# Refining an antibody against a Pectinatus biotin carboxyl carrier protein

The target is a biotin carboxyl carrier protein from Pectinatus, possibly just one domain of it. The site spans several short strands and their adjoining loops, and the binder is an antibody Fv. All structures and binding outcomes here are computed, and none has been tested by experiment.

Target sequence: MRKNIYWIVLLCMMMVIGIYQQASAQSVINEKTILSGKVSWTIQPGIMVKQGSALVNIATLTGEITACRASADGIVQEVLVHPGDNIGNGQIVVKIIRE

Starting antibody: VH: QVQLVESGGGLVKPGGSLRLSCAASGFTFSDYTMNWVRQAPGKGLEWVGRIKSKADGYTTDHAAPVKGRFAISRDDSENTLYLQMNSLKTEDTAVYYCTTYLIETDSGEISEGDVWGQGTMVTVSS VL: DIQMTQSPSSLSASVGDRVTITCRAGQSINSVLNWYQQKPGKAPKLLIYAADILQSGVPSRFSGSGSGTDFTLTISSLQREDFATYYCQQAKSLYSFGGGTKVEIK

Predicted starting complex, target first:
Amino acid sequence: MRKNIYWIVLLCMMMVIGIYQQASAQSVINEKTILSGKVSWTIQPGIMVKQGSALVNIATLTGEITACRASADGIVQEVLVHPGDNIGNGQIVVKIIRE
Amino acid sequence: QVQLVESGGGLVKPGGSLRLSCAASGFTFSDYTMNWVRQAPGKGLEWVGRIKSKADGYTTDHAAPVKGRFAISRDDSENTLYLQMNSLKTEDTAVYYCTTYLIETDSGEISEGDVWGQGTMVTVSS
Amino acid sequence: DIQMTQSPSSLSASVGDRVTITCRAGQSINSVLNWYQQKPGKAPKLLIYAADILQSGVPSRFSGSGSGTDFTLTISSLQREDFATYYCQQAKSLYSFGGGTKVEIK
């Protein structure tokens, strides 16, 4: 029975670590492009964005159109594509940290 | 069949006015930005201006040489684009084309193409 | 208006030749550059958009390259039907065309 107390404490500690890791993971949003095309412009990492802010534009015959917009307010964590890259519908192109 | 047909060209004296028309068929005219492009005899292409779609508020843009002298309008109920040309100069002598860029998305893929009319000749001469 | 400088203004070539046409923008237009072909008495026809994307139905001997201010149209093996005038066009800020390149039979 005294051995069970140590296992209960270990399990509680592992549960707390798991909850913490889960909460941290929920702060990152993977932003996907809704259009296929050639990237013409990207936002820079570290920029604060609002829901609807343009993140990635593609080049078309008539100019640029936005292929990916922020789904929530946050800060741009990582930009996974560069101008000149070809991207496909559904591809993750930017990661943001939700505020 | 997608088609653009220009009309209204002719001979006009400097300082005069002329109105060009462009009849559209085979596509939903009101959804698309329309352009005028001109080409002087033996010379290159020159963009003249555009008028945006109904959804984009019918806003217009003009190239610097024609700004303030030319006006672009459209009648979506008649599928017709217009170019009103005022204070004409000899350097406005050209074939005038109407053109549009058909851009459609289908499941995230963009399909792009251009449509041009045959052109109408405008001669500005004394 | 963004100035587009196209060179050469004309060239003579034989069937089978590799042809290169250049276009320079007065300021960066990223990759928002189109190439057109025009034959005498006809309206222009789109070949390439976004600097290097081939329009549907255009033969693969046509290719484009470049970004920023310097752009190239290449015809890898010239055919009889390719004798025409070629124009670049920027679409970054409104529209403007290059002066054109006339490709003539040698």
């Amino acid at each position: 029975m005294r051995k069970n107390i140590y296992w209960i404490v270990l399990l509680c500690m592992m549960m707390v670590i798991g909850i913490y890791q889960q909460a941290s993971a929920q702060s990152v949003i993977n932003e996907k492009t809704i259009l296929s095309g050639k990237v013409s412009w990207t936002i820079q990492p570290g920029i604060m964005v609002k829901q609807g802010s343009a993140l990635v534009n593609i080049a078309t015959l008539t100019g640029e159109i936005t292929a990916c917009r922020a789904s929530a307010d946050g800060i741009v964590q990582e930009v996974l594509v560069h101008p000149g890259d070809n991207i496909g519908n559904g591809q993750i192109v930017v990661k943001i940290i939700r505020e | 069949q997608v088609q653009l047909v220009e009309s209204g060209g002719g001979l006009v004296k400097p300082g005069g006015s002329l109105r060009l028309s462009c009849a559209a068929s085979g596509f939903t005219f009101s959804d698309y930005t329309m352009n005028w492009v001109r080409q002087a005899p033996g010379k290159g292409l020159e963009w003249v201006g555009r008028i945006k779609s109904k959804a984009d508020g019918y806003t217009t843009d003009h190239a610097a040489p024609v700004k303030g002298r030319f006006a672009i309008s459209r009648d979506d109920s008649e599928n017709t684009l217009y170019l009103q040309m005022n204070s004409l100069k000899t350097e406005d002598t050209a074939v005038y084309y109407c053109t549009t860029y058909l851009i459609e998305t289908d499941s995230g893929e963009i399909s792009e193409g251009d449509v041009w009319g045959q052109g109408t000749m405008v001669t500005v001469s004394s | 208006d963004i100035q587009m400088t196209q060179s050469p203004s004309s060239l003579s070539a034989s069937v089978g030749d590799r042809v290169t046409i250049t276009c320079r923008a007065g300021q960066s237009i990223n990759s928002v550059l189109n190439w057109y072909q025009q034959k005498p008495g006809k309206a222009p026809k789109l070949l390439i958009y976004a600097a290097d994307i081939l329009q549907s139905g255009v033969p693969s001997r046509f290719s484009g390259s470049g970004s920023g201010t310097d752009f190239t149209l290449t015809i890898s093996s010239l055919q009889r039907e390719d004798f025409a005038t070629y124009y670049c066009q920027q679409a970054k800020s409104l529209y403007s065309f290059g002066g054109g390149t006339k490709v003539e039979i040698k």

Heavy- and light-chain residues carry the prefixes H: and L:, while unprefixed residues, such as leucine L61, belong to the target. Numbering is sequential along each chain. Each mutant is built on and compared with the reference, the best design so far, which is initially the starting antibody.

## 1. H:Y101H

Is H:Y101H tolerated without loss of affinity? No, predicted affinity drops. In the reference, this CDR-H3 tyrosine rests against L61 and T62 in a target loop. With histidine, the complex cannot be modelled reliably, so the new contacts are unknown. A smaller, more polar ring may cover the loop less well.

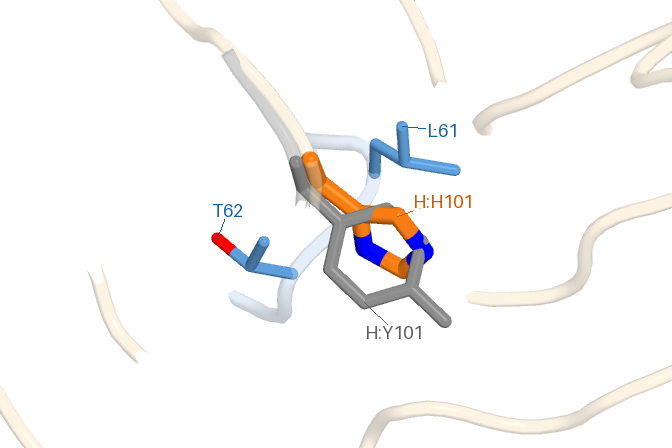
H:Y101H beside L61 and T62, with the old side chain gray, the new one orange and the target residues blue. Here and below, any dashes link polar atoms that lie close in one sampled model; a bond that most other predictions lack is treated as absent in the text.

## 2. L:S31M

Would L:S31M disrupt binding to the target? No, it is predicted to enhance binding. The CDR-L1 serine only grazes K38 and A59, whereas methionine lies against K38, S40 and G84. Nearby, L:N30 gains contact with S40, and L:V32 with E64. The long, flexible side chain probably covers strand surface that serine cannot reach. This mutant becomes the reference.

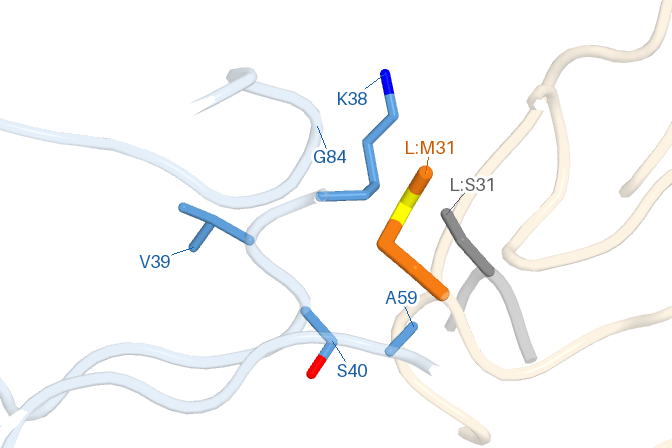
L:S31M with K38, V39, S40, A59 and G84.

## 3. H:I103T

Does H:I103T do anything to binding at all? Yes, it weakens predicted binding. The CDR-H3 isoleucine leans on T62, but threonine makes no lasting contact with the target. Threonine keeps the branch near the backbone, yet it is shorter and more polar, which may leave T62 out of reach.

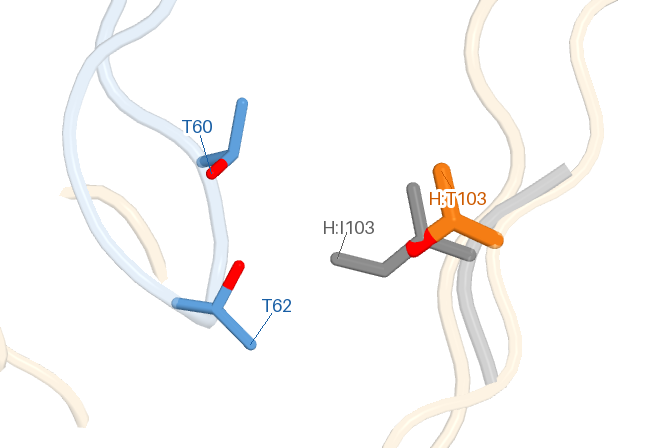
H:I103T with T60 and T62.

## 4. H:I103L

Can the antibody take H:I103L without losing affinity? No, modelled affinity falls. Leucine only brushes T62. The hydrogen bond from H:E109 to S36 also disappears, as do the contacts of H:I110 with L35 and L:A50 with K38. Leucine matches isoleucine in size but branches farther out. Taken with the threonine result, this suggests that the position needs both isoleucine's nonpolar bulk and its shape.

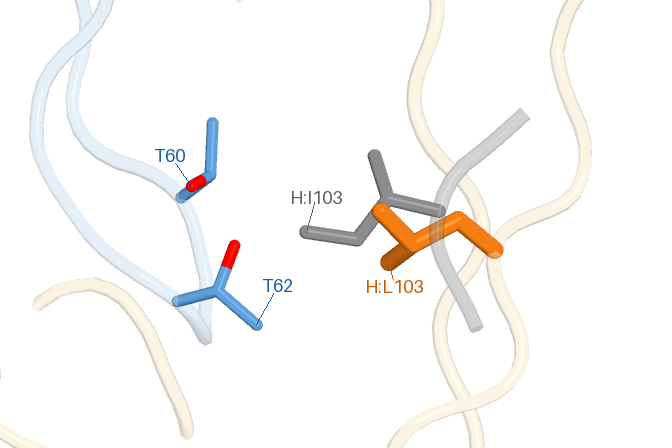
H:I103L with T60 and T62.

## 5. H:T105Y

Would H:T105Y disrupt binding? No, predicted binding looks undisturbed. The CDR-H3 threonine has only a glancing contact with L35. Tyrosine reaches I65 instead, while H:I110 loses its contact with L35. The gain and loss may cancel, and the replacement is not kept.

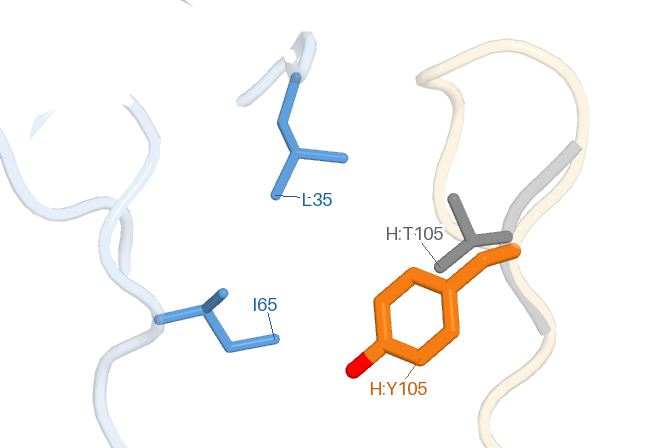
H:T105Y with L35 and I65.

## 6. L:A91T

Does L:A91T affect binding at all? Yes, it greatly strengthens predicted binding. The CDR-L3 alanine simply touches T62. Threonine sits against both L61 and T62 and forms hydrogen bonds to the backbone of L61 and G63.

A small side chain bearing a hydroxyl seems well suited to this turn, where backbone groups are available as partners. The improvement comes despite the loss of the salt bridge between L:K92 and E64. This mutant becomes the reference.

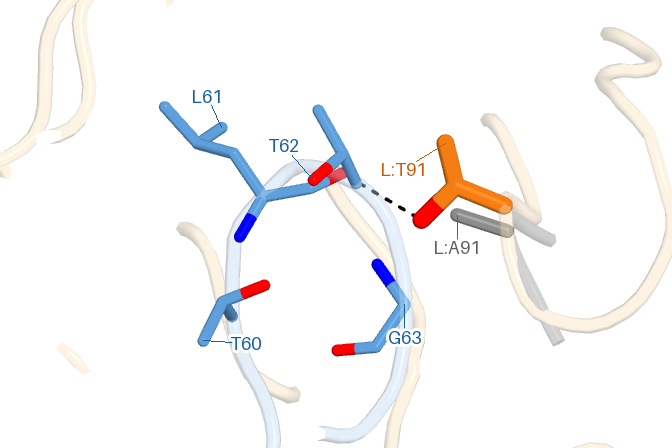
L:A91T with T60, L61, T62 and G63.

## 7. H:I110L/L:N30D/L:Y49L

Is H:I110L/L:N30D/L:Y49L tolerated? No, a large loss of affinity is predicted. In the reference, H:I110 of CDR-H3 contacts L35, L:N30 touches S40 and hydrogen-bonds to E64, and the framework residue L:Y49 lies against L61. The mutant yields no dependable binding arrangement. Aspartate could repel E64, and losing the tyrosine ring could uncover L61, but this mutant cannot separate the effects.

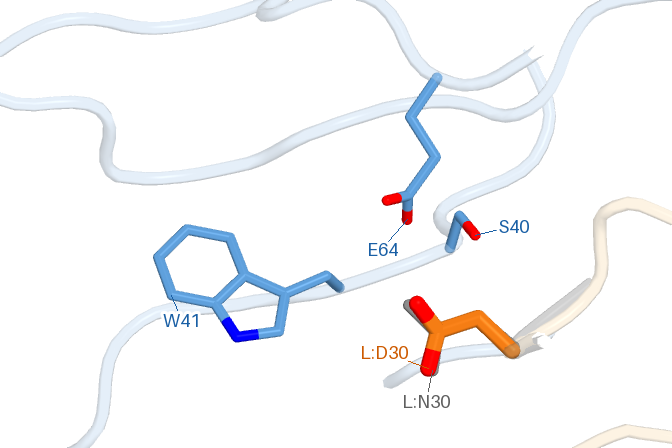
L:N30D, laid onto the reference's pose, with S40, W41 and E64.

## 8. H:I110L

Would H:I110L alone disrupt binding? No, computed binding stays about the same. Isoleucine's contact with L35 gives way to light touches on L35, I58, T60 and I65. This mostly nonpolar patch appears to accept either isomer, so the replacement by itself does not account for the previous loss. The reference is unchanged.

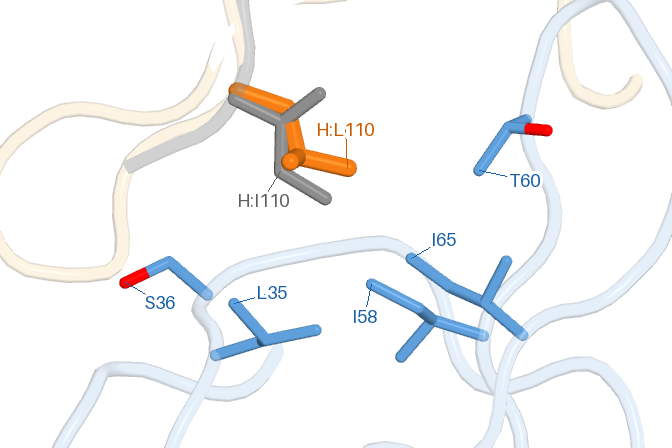
H:I110L with L35, S36, I58, T60 and I65.

## 9. H:G113K

Does H:G113K make any difference to binding? Yes, it is expected to weaken it. Glycine and lysine both only skim L61 from this CDR-H3 position. H:I110 gains contact with I65 and L:K92 recovers its salt bridge with E64, but H:I103 loses T62. The added side chain may shift the CDR, though the contacts do not establish the cause.

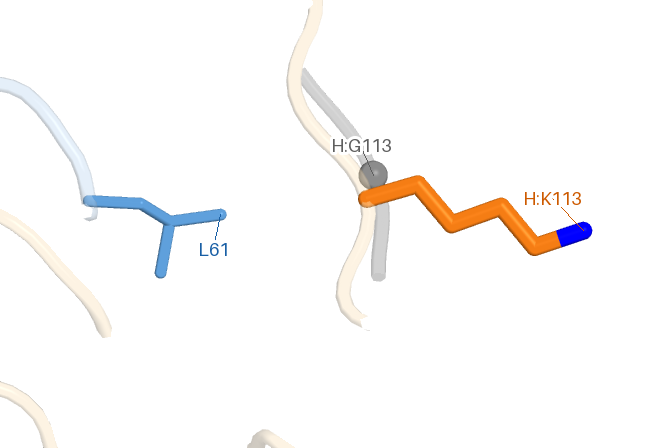
H:G113K with L61.

## 10. H:G108L/L:Y49S/L:I53M

Does affinity hold up under H:G108L/L:Y49S/L:I53M? No, it falls sharply in the prediction. In CDR-H3, H:G108 forms a backbone-to-backbone hydrogen bond with S36. The leucine still bonds to S36 through its backbone and adds contact with N89. L:S49 still touches L61, and L:M53 in CDR-L2 meets K38 as isoleucine does. Elsewhere, H:I110 gains I58 and H:E109 loses its hydrogen bond to S36.

These modest changes do not readily explain so large a drop. Serine's smaller surface or the loss of glycine's flexibility could contribute, but neither is isolated.

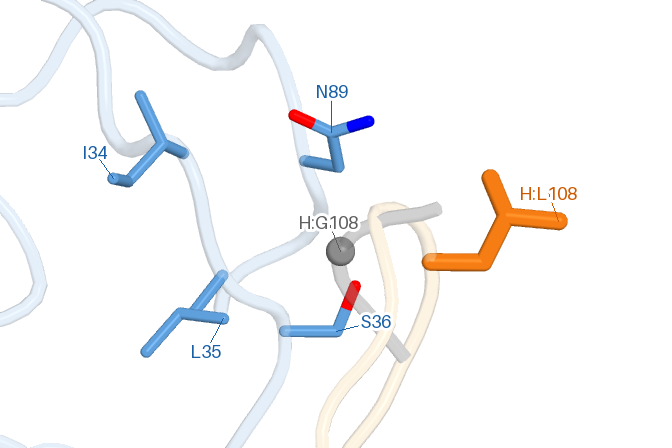
H:G108L with I34, L35, S36 and N89.

## 11. L:N34L

Would L:N34L interfere with binding? Yes, predicted binding is severely disrupted. The CDR-L1 asparagine both touches L61 and hydrogen-bonds to its backbone. Leucine keeps the touch, but its side chain cannot make the bond. L:M31 also loses a backbone hydrogen bond to S40, and L:A50 loses K38 and A59, while the salt bridge from L:K92 to E64 returns. Although L61 has a nonpolar side chain, its backbone apparently needs a polar partner here.

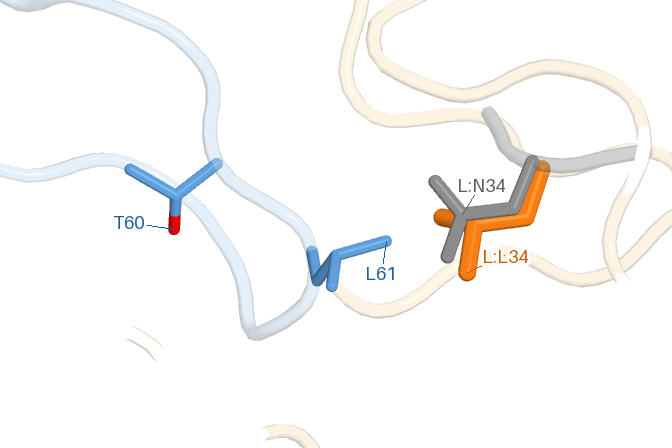
L:N34L with T60 and L61.

## 12. H:G113F/L:V32T/L:Y49A

Does H:G113F/L:V32T/L:Y49A alter binding at all? Yes, modelled binding becomes far weaker. In the reference, H:G113 skims L61, L:V32 sits against G63 and E64, and L:Y49 covers L61. The mutant cannot be placed on the target with any certainty. Crowding by phenylalanine, a polar group in place of a valine methyl, and removal of the tyrosine ring are all plausible causes.

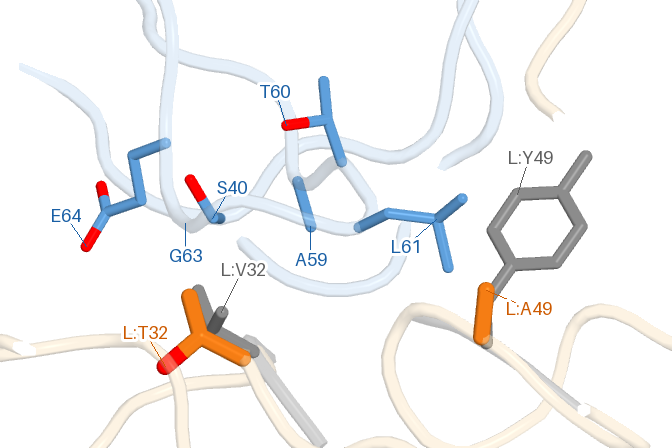
L:V32T/L:Y49A with S40, A59, T60, L61, G63 and E64.

## 13. H:I110L/L:I29V/L:I53T

Is H:I110L/L:I29V/L:I53T tolerated without loss of affinity? Yes, and predicted affinity even improves. H:L110 trades isoleucine's contact with L35 for light touches on S36, I58, T60 and I65. Neither L:I29 nor L:V29 in CDR-L1 holds a steady contact with the target, and L:T53 engages K38 less than isoleucine does.

The contacts do not explain the gain. H:I110L alone is neutral, which points to the light-chain replacements or to the combination, without singling one out. All three enter the new reference.

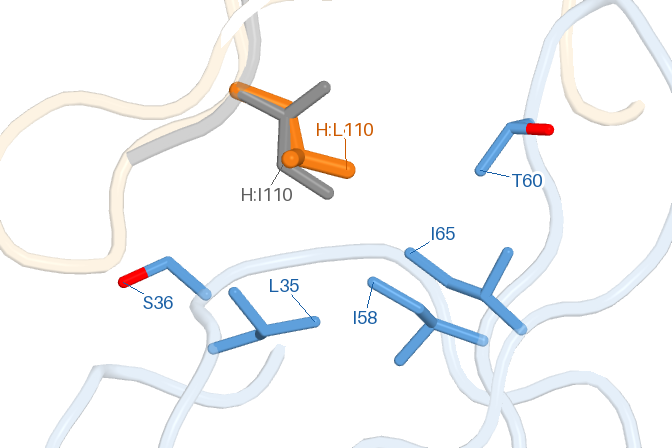
H:I110L with L35, S36, I58, T60 and I65.

## 14. H:E112W/L:D52Q/L:T53E

Would H:E112W/L:D52Q/L:T53E disrupt binding? Yes, the computed loss is large. H:E112 in CDR-H3 lies against T60 and L61 and hydrogen-bonds to the L61 backbone, while tryptophan keeps only the packing. In CDR-L2, glutamine turns the salt bridge between L:D52 and K38 into a hydrogen bond, and L:E53 forms a new salt bridge with K38. H:I103 loses T62.

Since K38 still has a charged partner, the missing backbone bond is a reasonable suspect, though the replacements are not tested separately.

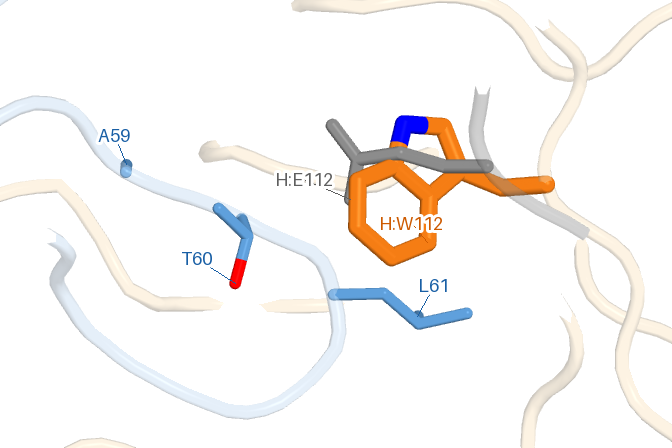
H:E112W with A59, T60 and L61.

## 15. L:Y49L

Does L:Y49L on its own do anything to binding? Yes, it greatly weakens predicted binding. Tyrosine rests against L61, and with leucine no trustworthy complex emerges. Nonpolar character alone seems insufficient, so the broad ring or its hydroxyl probably matters. This fits mutants 7, 10 and 12, which all replace this tyrosine and fare far worse, although their other replacements may contribute.

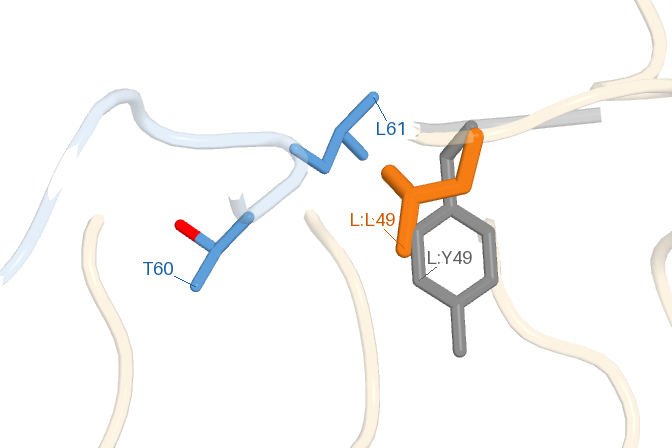
L:Y49L with T60 and L61.

## What this target wants from a binder

The best design is mutant 13, which carries H:I110L/L:I29V/L:S31M/L:I53T/L:A91T. It is predicted to bind far better than the starting antibody, and its interface is modelled with confidence.

Final antibody: VH: QVQLVESGGGLVKPGGSLRLSCAASGFTFSDYTMNWVRQAPGKGLEWVGRIKSKADGYTTDHAAPVKGRFAISRDDSENTLYLQMNSLKTEDTAVYYCTTYLIETDSGELSEGDVWGQGTMVTVSS VL: DIQMTQSPSSLSASVGDRVTITCRAGQSVNMVLNWYQQKPGKAPKLLIYAADTLQSGVPSRFSGSGSGTDFTLTISSLQREDFATYYCQQTKSLYSFGGGTKVEIK

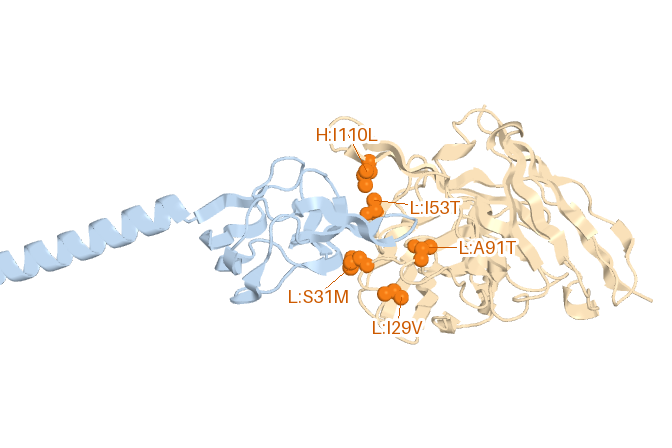
The whole final complex, with the target pale blue, the antibody pale orange and the side chains that differ from the start shown as orange spheres.

The predictions favor a binder that encloses the L61–T62 loop and satisfies its backbone. Tyrosines at H:101 and L:49 and isoleucine at H:103 supply the packing. L:N34 and L:T91 supply hydrogen bonds to the target backbone, as does H:E112, whose role is not tested alone.

On the neighboring strands, the models favor a long, flexible methionine at L:31 across K38, S40 and G84. The best design also retains the salt bridge from L:D52 to K38 and hydrogen bonds from H:S107 to N89 and from H:G108 and H:E109 to S36. H:105 and H:110 accept the substitutes tried.

The predictions argue against shrinking either tyrosine, reshaping H:I103, making L:34 nonpolar or putting lysine in place of H:G113. The salt bridge from L:K92 to E64 appears dispensable, and restoring it does not rescue mutants that lose contacts around L61 and T62.